# Mutating a minibinder against a Salinivibrio nuclease domain protein

The target is a PD-(D/E)XK nuclease domain-containing protein from Salinivibrio.

Target sequence: MSRQELVQQVEQTLIGLGFTENKSASVMCYRKNVSYPGLIQGQNSHAHFLVYAPRGTLQINVKFQQTSGTAIEKLAYCADDAETTEFDRYVVVCGGEQLLRNNCAINYLRSRQHRAPKLLPTTIDMLGHYLAPYLDPRAA

Starting binder: MKLTKRERFILRNLLIALAYAKRVGMTPEEFARRYSRVVGDEEALRKLWRGEADAVEAIVRAWRRR

Here is the predicted structure of the unmutated complex.
Amino acid sequence: MSRQELVQQVEQTLIGLGFTENKSASVMCYRKNVSYPGLIQGQNSHAHFLVYAPRGTLQINVKFQQTSGTAIEKLAYCADDAETTEFDRYVVVCGGEQLLRNNCAINYLRSRQHRAPKLLPTTIDMLGHYLAPYLDPRAA
Amino acid sequence: MKLTKRERFILRNLLIALAYAKRVGMTPEEFARRYSRVVGDEEALRKLWRGEADAVEAIVRAWRRR
């Protein structure tokens, strides 16, 4: 599996749940590669997806690491960024053998949820299950 | 029948959406209408709701009709 394949699987999750790509901010739509002001003055952060669900807005970022590397620094940035997000949820989809080993990335991000309550760490296998409750406006 | 990787993944999430729709009391007609843009065939979606054995085949045929 590659990072690009994981990003495609996120999009396929959105499609299966009923979302359509659209640049408008319409309910049941998503946008790709959305830029927003980041933590560093004069620099933007990017979300792979911005999702307009009936229950709220979710940004989705993909973090992928198949082999050894410095993935933990990127996760720390996500956790800091999630503390100030304007959207209702900050979803981090973790993938790749190295990043998923011993559930370390998910556990690290969960340890940061106390300070970043909008942060939602997940795997691709669980993403659809976490997003499904946002499909029903009556559950508000 | 053999599904592509894309088809398997979209179908998997459609099934998650279906389970949630049933839990929150959506009707099969509302489900079929709301998800017709995913499948392009409301009857296939009604088959899926009813659990008919050929529902998946009907959905895949709708996807491949292009």

All structures and binding effects here are computed rather than measured, so they may be mistaken.

1. What does p.Tyr20Ile do in the binder's first helix? Predicted affinity falls sharply against the starting design, which remains the parent. Tyr20 lies against the target's Ala132, Pro133 and Asp136, but the mutant cannot be placed reliably on the target. A shorter, branched side chain probably covers this patch less well than a flat ring.

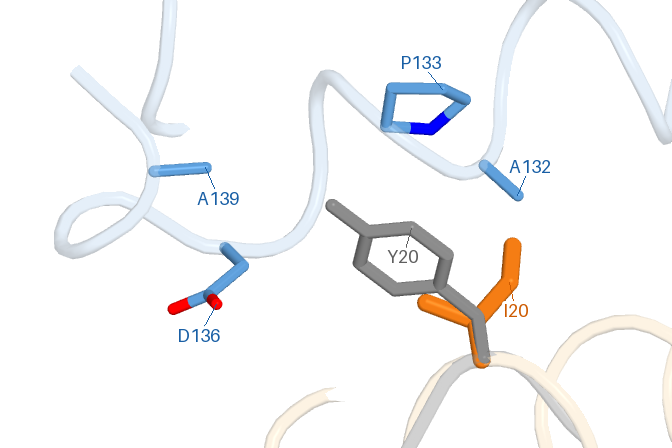
The p.Tyr20Ile mutant is overlaid on the parent's pose near target Ala132, Pro133 and Asp136, with the old side chain gray, the new one orange and target residues blue. Dashes in these pictures mark polar contacts in a single prediction; a bond that most other predictions lack is treated as absent in the text.

2. How does p.Ile16Phe fare, one turn earlier in that helix? It is predicted to bind more weakly and is dropped. Isoleucine and phenylalanine both touch the target's Gly128 and His129, so the contacts alone do not explain the loss. The ring may be an awkward fit so close to the target's helix.

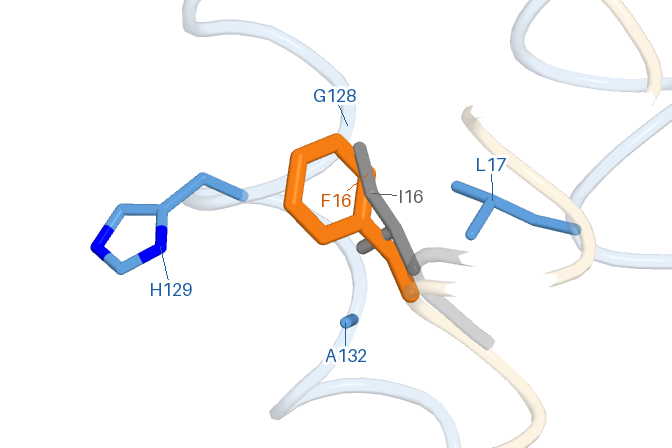
Binder p.Ile16Phe is shown with target Leu17, Gly128, His129 and Ala132.

3. What happens when p.Arg12Lys and p.Asn13Tyr are made together in the first helix? The pair comes out far behind in the prediction, with no dependable binding pose. In the parent, Arg12 forms a salt bridge with target Asp125 and hydrogen-bonds to its backbone. Asn13 hydrogen-bonds to target Thr13 and nestles against Gly16 and Leu17. Lysine keeps the charge but has fewer ways to donate hydrogen bonds, while tyrosine adds much bulk. Either could be responsible, and neither is kept.

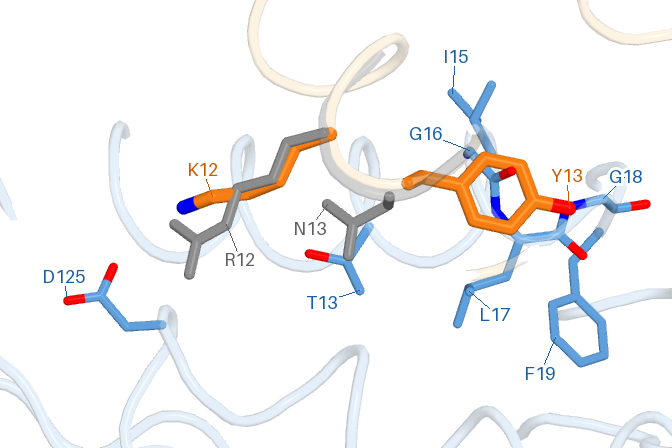
Binder p.Arg12Lys and p.Asn13Tyr are overlaid on the parent's pose near target Thr13, Gly16, Leu17 and Asp125.

4. What comes of adding a hydroxyl to the first helix with p.Ala17Ser? The mutant is less likely to bind, by the model, so alanine stays. Ala17 rests on target Leu17, and serine trades that contact for a hydrogen bond to the backbone of target Gly16. A buried polar group must give up its water, and the new bond may not repay that cost.

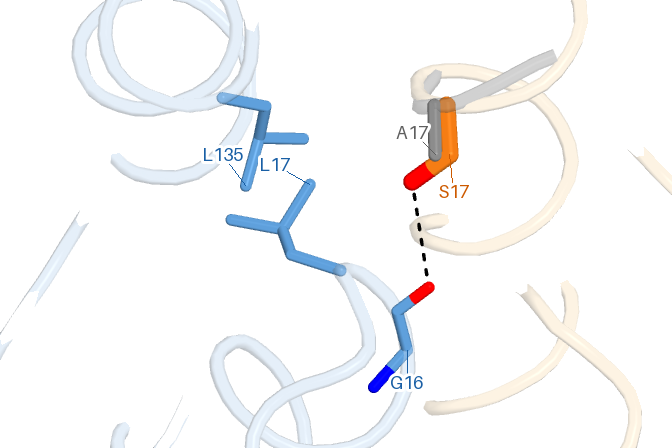
Binder p.Ala17Ser is shown with target Gly16, Leu17 and Leu135.

5. How does the end of the first helix respond to p.Val24Asp? Predicted affinity drops steeply, and the mutation is discarded. The parent's Val24 touches target Asp136 and makes a backbone hydrogen bond with target Arg138, whereas the mutant has no convincing pose. Placing a negative charge beside Asp136 plausibly causes repulsion.

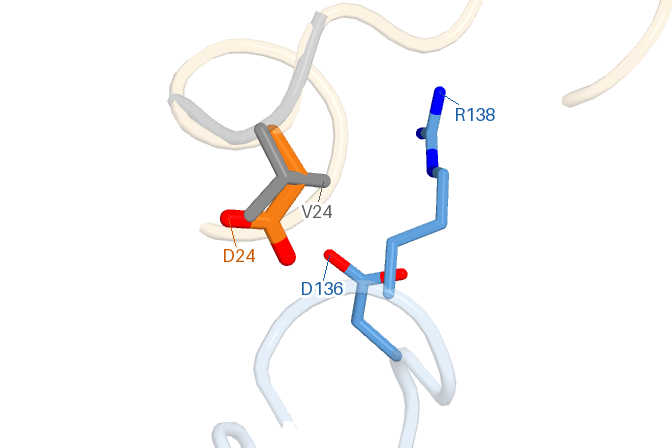
Binder p.Val24Asp is overlaid on the parent's pose near target Asp136 and Arg138.

6. What is the effect of p.Asn13Ala? The design is predicted to bind far worse, and the parent is unchanged. No reliable complex emerges. Alanine cannot make the side-chain hydrogen bond to target Thr13 and offers less surface to target Gly16 and Leu17. Since this mutation comes alone, it points to Asn13 as an anchor.

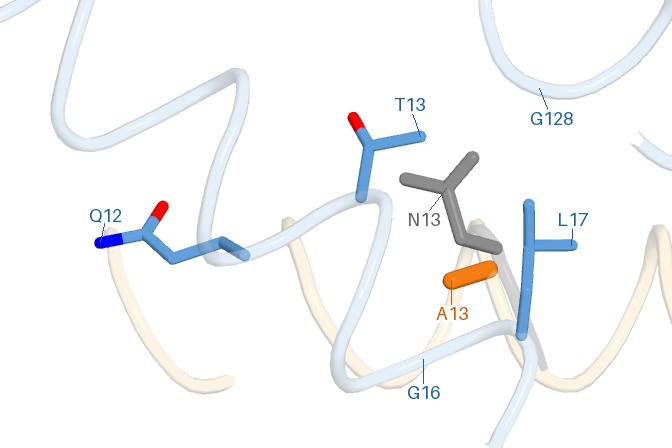
Binder p.Asn13Ala is overlaid on the parent's pose near target Thr13, Gly16 and Leu17.

7. Where does removing a hydroxyl with p.Tyr20Phe leave the design? It is predicted to bind more tightly and becomes the parent. The ring still meets target Ala132, Pro133 and Asp136, and now reaches Leu135 as well. Tyrosine's hydroxyl had no hydrogen bond to the target. Together with round 1, this suggests that the largely nonpolar patch favors a plain aromatic ring.

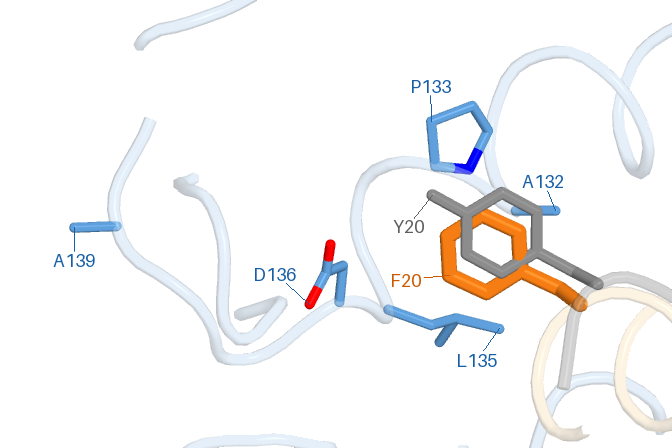
Binder p.Tyr20Phe is shown with target Ala132, Pro133, Leu135 and Asp136.

8. What does p.Arg34Met do in the second helix? Predicted affinity is about the same, so the parent is retained. Arg34 only grazes target Leu135, while methionine settles against target Met28. Elsewhere, binder Val38 gains contact with target Gly18 and binder Val24 loses contact with target Asp136. These shifts may roughly cancel.

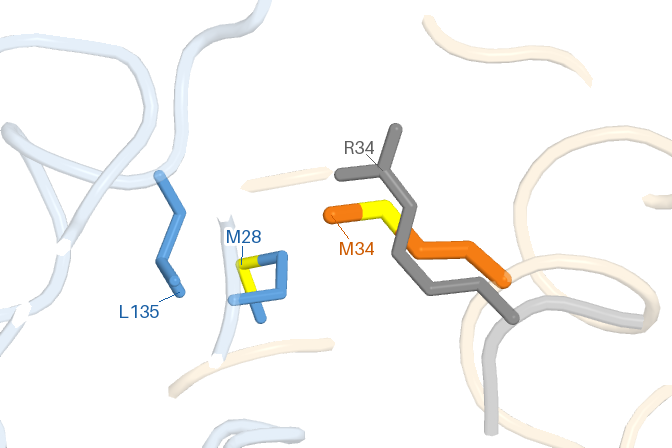
Binder p.Arg34Met is shown with target Met28 and Leu135.

9. How do p.Ile16Phe and p.Tyr35Phe, one in each helix, fare together? They come out behind in the prediction and are set aside. Phe16 touches target Gly128 and His129, as isoleucine does. Phe35 keeps tyrosine's contacts with target Leu17 and Gly18 and adds Leu135, but loses the hydrogen bond to the Leu17 backbone. Binder Val24 also slips off target Asp136. Because p.Ile16Phe was unfavorable alone, the lost bond cannot be singled out.

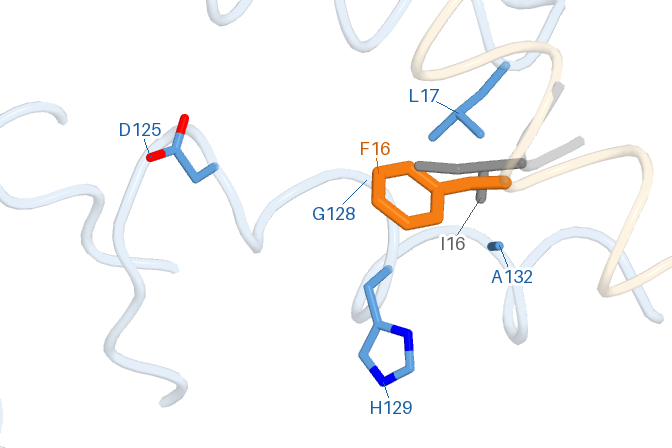
Binder p.Ile16Phe is shown with target Leu17, Gly128, His129 and Ala132.

10. What about a smaller side chain, with p.Ile16Ala? The mutant is much less likely to bind, by the model, and Ile16 stays. It has no trustworthy pose. A lone methyl group probably cannot fill the space over target Gly128 and His129. With phenylalanine also behind, this site appears to prefer an intermediate size.

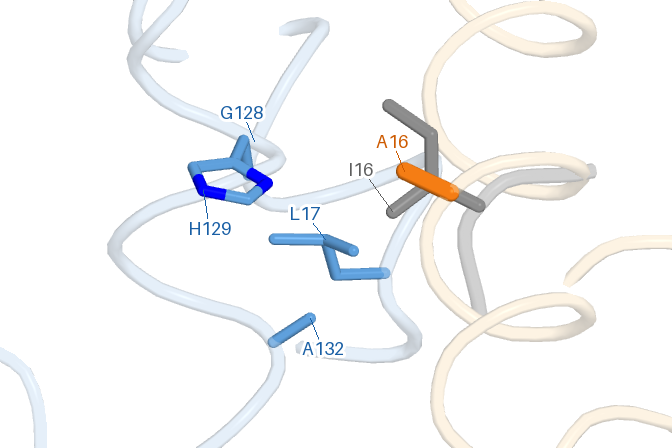
Binder p.Ile16Ala is overlaid on the parent's pose near target Gly128 and His129.

11. How does p.Phe9Leu, early in the first helix, compare with the parent? It is predicted to bind better and is carried forward. Leucine keeps the contacts with target Gln9 and Gln12 but no longer reaches Ile124, and binder Val24 loses touch with target Asp136. These contacts do not explain the gain. Leucine may sit more comfortably beside the glutamines, or its preference for helices may help.

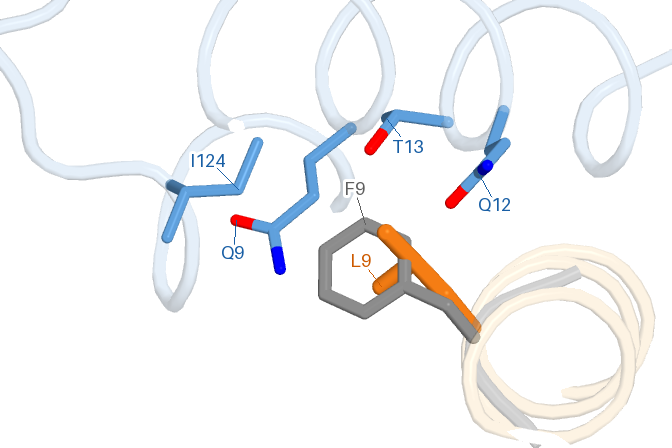
Binder p.Phe9Leu is shown with target Gln9, Gln12, Thr13 and Ile124.

12. What follows from pairing p.Arg34Met with p.Tyr35Gln in the second helix? Predicted affinity rises, and both mutations join the parent. Arg34 now leans on target Pro137, whereas Met34 lies against target Met28 and Leu135. Gln35 gives up tyrosine's packing but keeps a hydrogen bond to the backbone of target Leu17 and adds one to that of Gly18. An amide suits exposed backbone because it can both donate and accept hydrogen bonds. Binder Met26 also gains contact with target Asp136, while binder Ile16 leaves target Gly128. Methionine alone made little difference on an earlier parent, but glutamine is never tested alone, so the gain belongs to the pair.

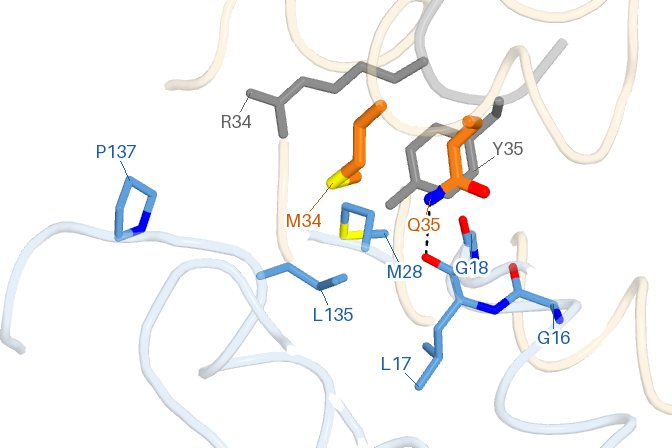
Binder p.Arg34Met and p.Tyr35Gln are shown with target Leu17, Gly18, Met28, Leu135 and Pro137.

13. How does this parent respond to p.Ile16Ser? It is predicted to bind far more weakly, so the mutation is dropped. Ile16 still rests on target His129, but the serine mutant cannot be confidently positioned. Serine is small, like alanine, and polar too, which again suggests a need for nonpolar bulk here.

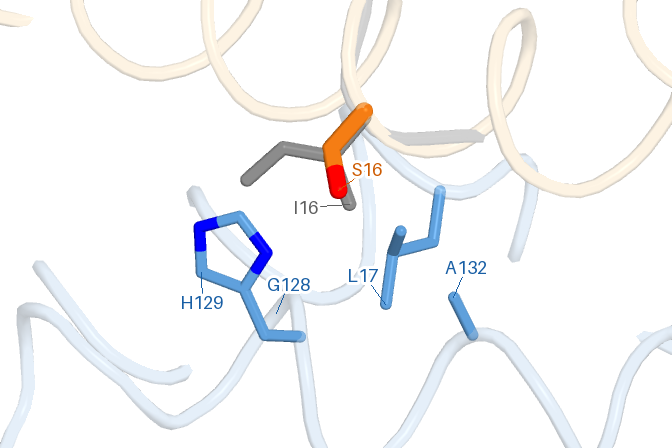
Binder p.Ile16Ser is overlaid on the parent's pose near target Gly128 and His129.

14. What do p.Arg6Glu in the first helix and p.Val38Ile in the second do together? They leave the design far behind in the prediction, without a dependable pose, and neither is kept. The parent's Arg6 lies along target Gln12, and its Val38 fits against target Ile15 and Gly18. Reversing the charge could disturb the former site, or an extra carbon could crowd the latter. This round cannot separate the two.

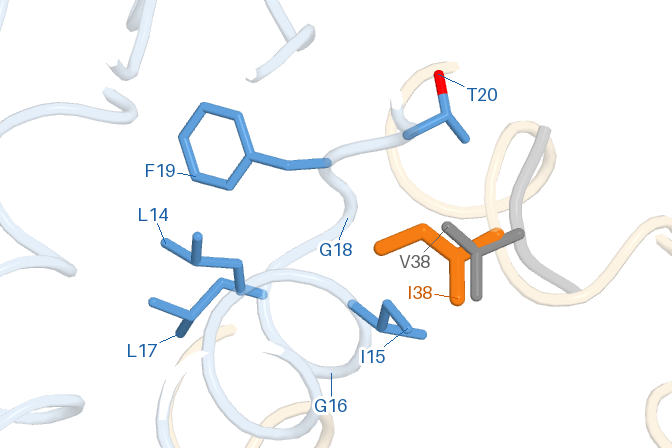
Binder p.Val38Ile is overlaid on the parent's pose near target Ile15 and Gly18.

15. What is the result of p.Arg37Tyr in the second helix? Predicted affinity falls a long way, and arginine stays. Arg37 hydrogen-bonds to the backbone of target Val27, while the mutant yields no convincing complex. A stiff ring probably cannot match the reach of arginine's long, flexible side chain toward that loop.

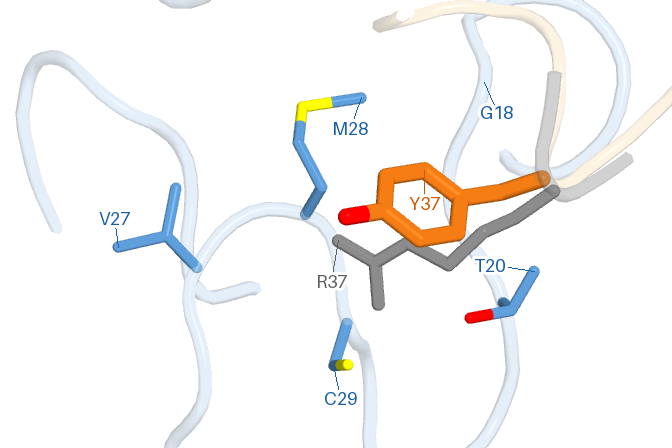
Binder p.Arg37Tyr is overlaid on the parent's pose near target Val27, Met28 and Cys29.

16. How does the first helix take p.Asn13Leu with p.Phe20Val? The double mutant is predicted to bind much worse and is discarded. The parent has Asn13 against target Thr13, Gly16 and Leu17, and Phe20 against target Ala132, Pro133 and Asp136. The mutant has no reliable pose. Leucine is close to asparagine in size but lacks its polarity, and valine removes the ring, so either or both may be at fault.

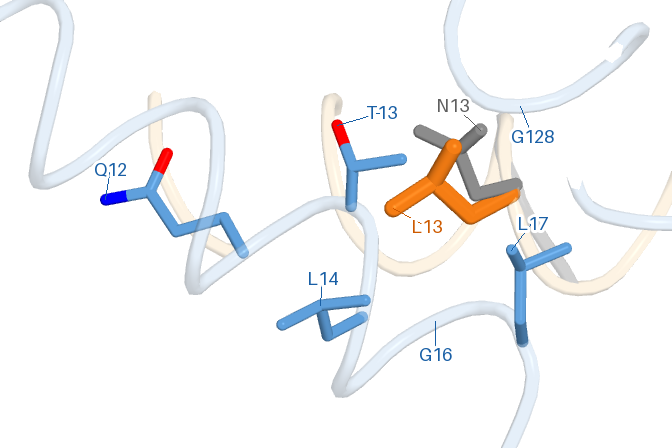
Binder p.Asn13Leu is overlaid on the parent's pose near target Thr13, Gly16 and Leu17.

17. And what of p.Asn13Gln with p.Phe20Ile at the same positions? This pair is far less likely to bind, by the model, and the parent stands. Again no pose can be trusted. Glutamine keeps the amide but may be too long for the space beside target Thr13 and Gly16. However, isoleucine at binder position 20 caused a large predicted loss in round 1, so it could account for this result by itself.

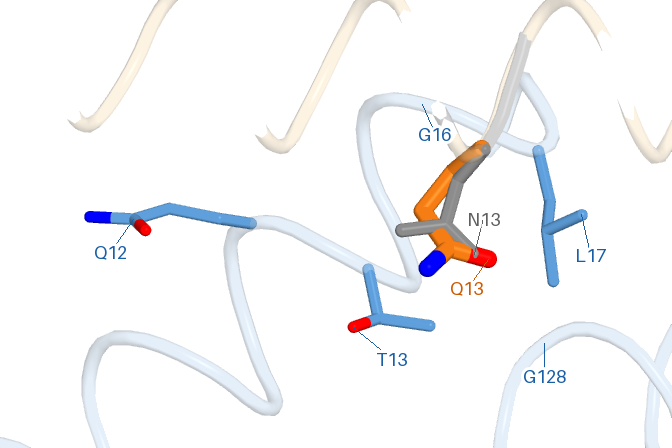
Binder p.Asn13Gln is overlaid on the parent's pose near target Thr13, Gly16 and Leu17.

The best design overall comes from round 12 and carries p.Phe9Leu, p.Tyr20Phe, p.Arg34Met and p.Tyr35Gln. It is predicted to bind far more tightly than the starting binder, with a confidently modelled interface.

Final binder: MKLTKRERLILRNLLIALAFAKRVGMTPEEFARMQSRVVGDEEALRKLWRGEADAVEAIVRAWRRR

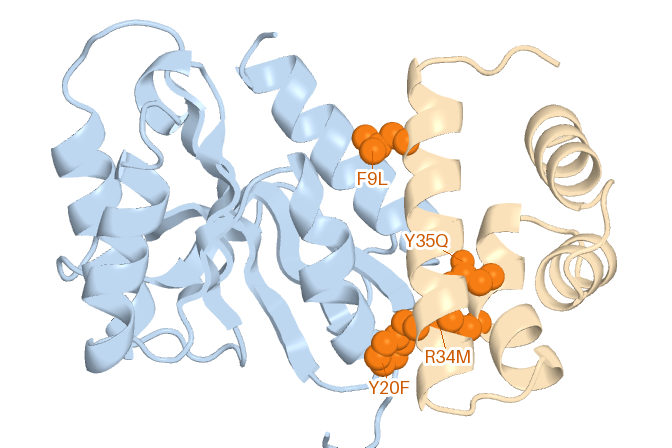
The final complex is shown with the target pale blue, the binder pale orange and the side chains that differ from the start as orange spheres.

On the binder's first helix, the predictions favor Asn13 against target Thr13, Gly16 and Leu17, a medium-sized nonpolar Ile16 against target His129, and a small nonpolar Ala17 against target Leu17. They prefer the plain ring of Phe20 over target Ala132 and Pro133, and leucine rather than phenylalanine at position 9, beside target Gln9 and Gln12.

On the second helix, they favor Met34 against target Met28 and Leu135, paired with Gln35 hydrogen-bonding to the backbone of target Leu17 and Gly18. Arg37 is worth keeping for its reach to the backbone of target Val27. Binder Arg6, Arg12 and Val38 also meet the target, but they change only in double mutants, so their individual importance is uncertain.

The predictions argue against shrinking binder position 13 to alanine, putting a small or aromatic residue at 16, adding a hydroxyl at 17, or replacing the ring at 20 with a branched side chain. They also disfavor tyrosine at 37 and a negative charge at 24, next to the target's Asp136.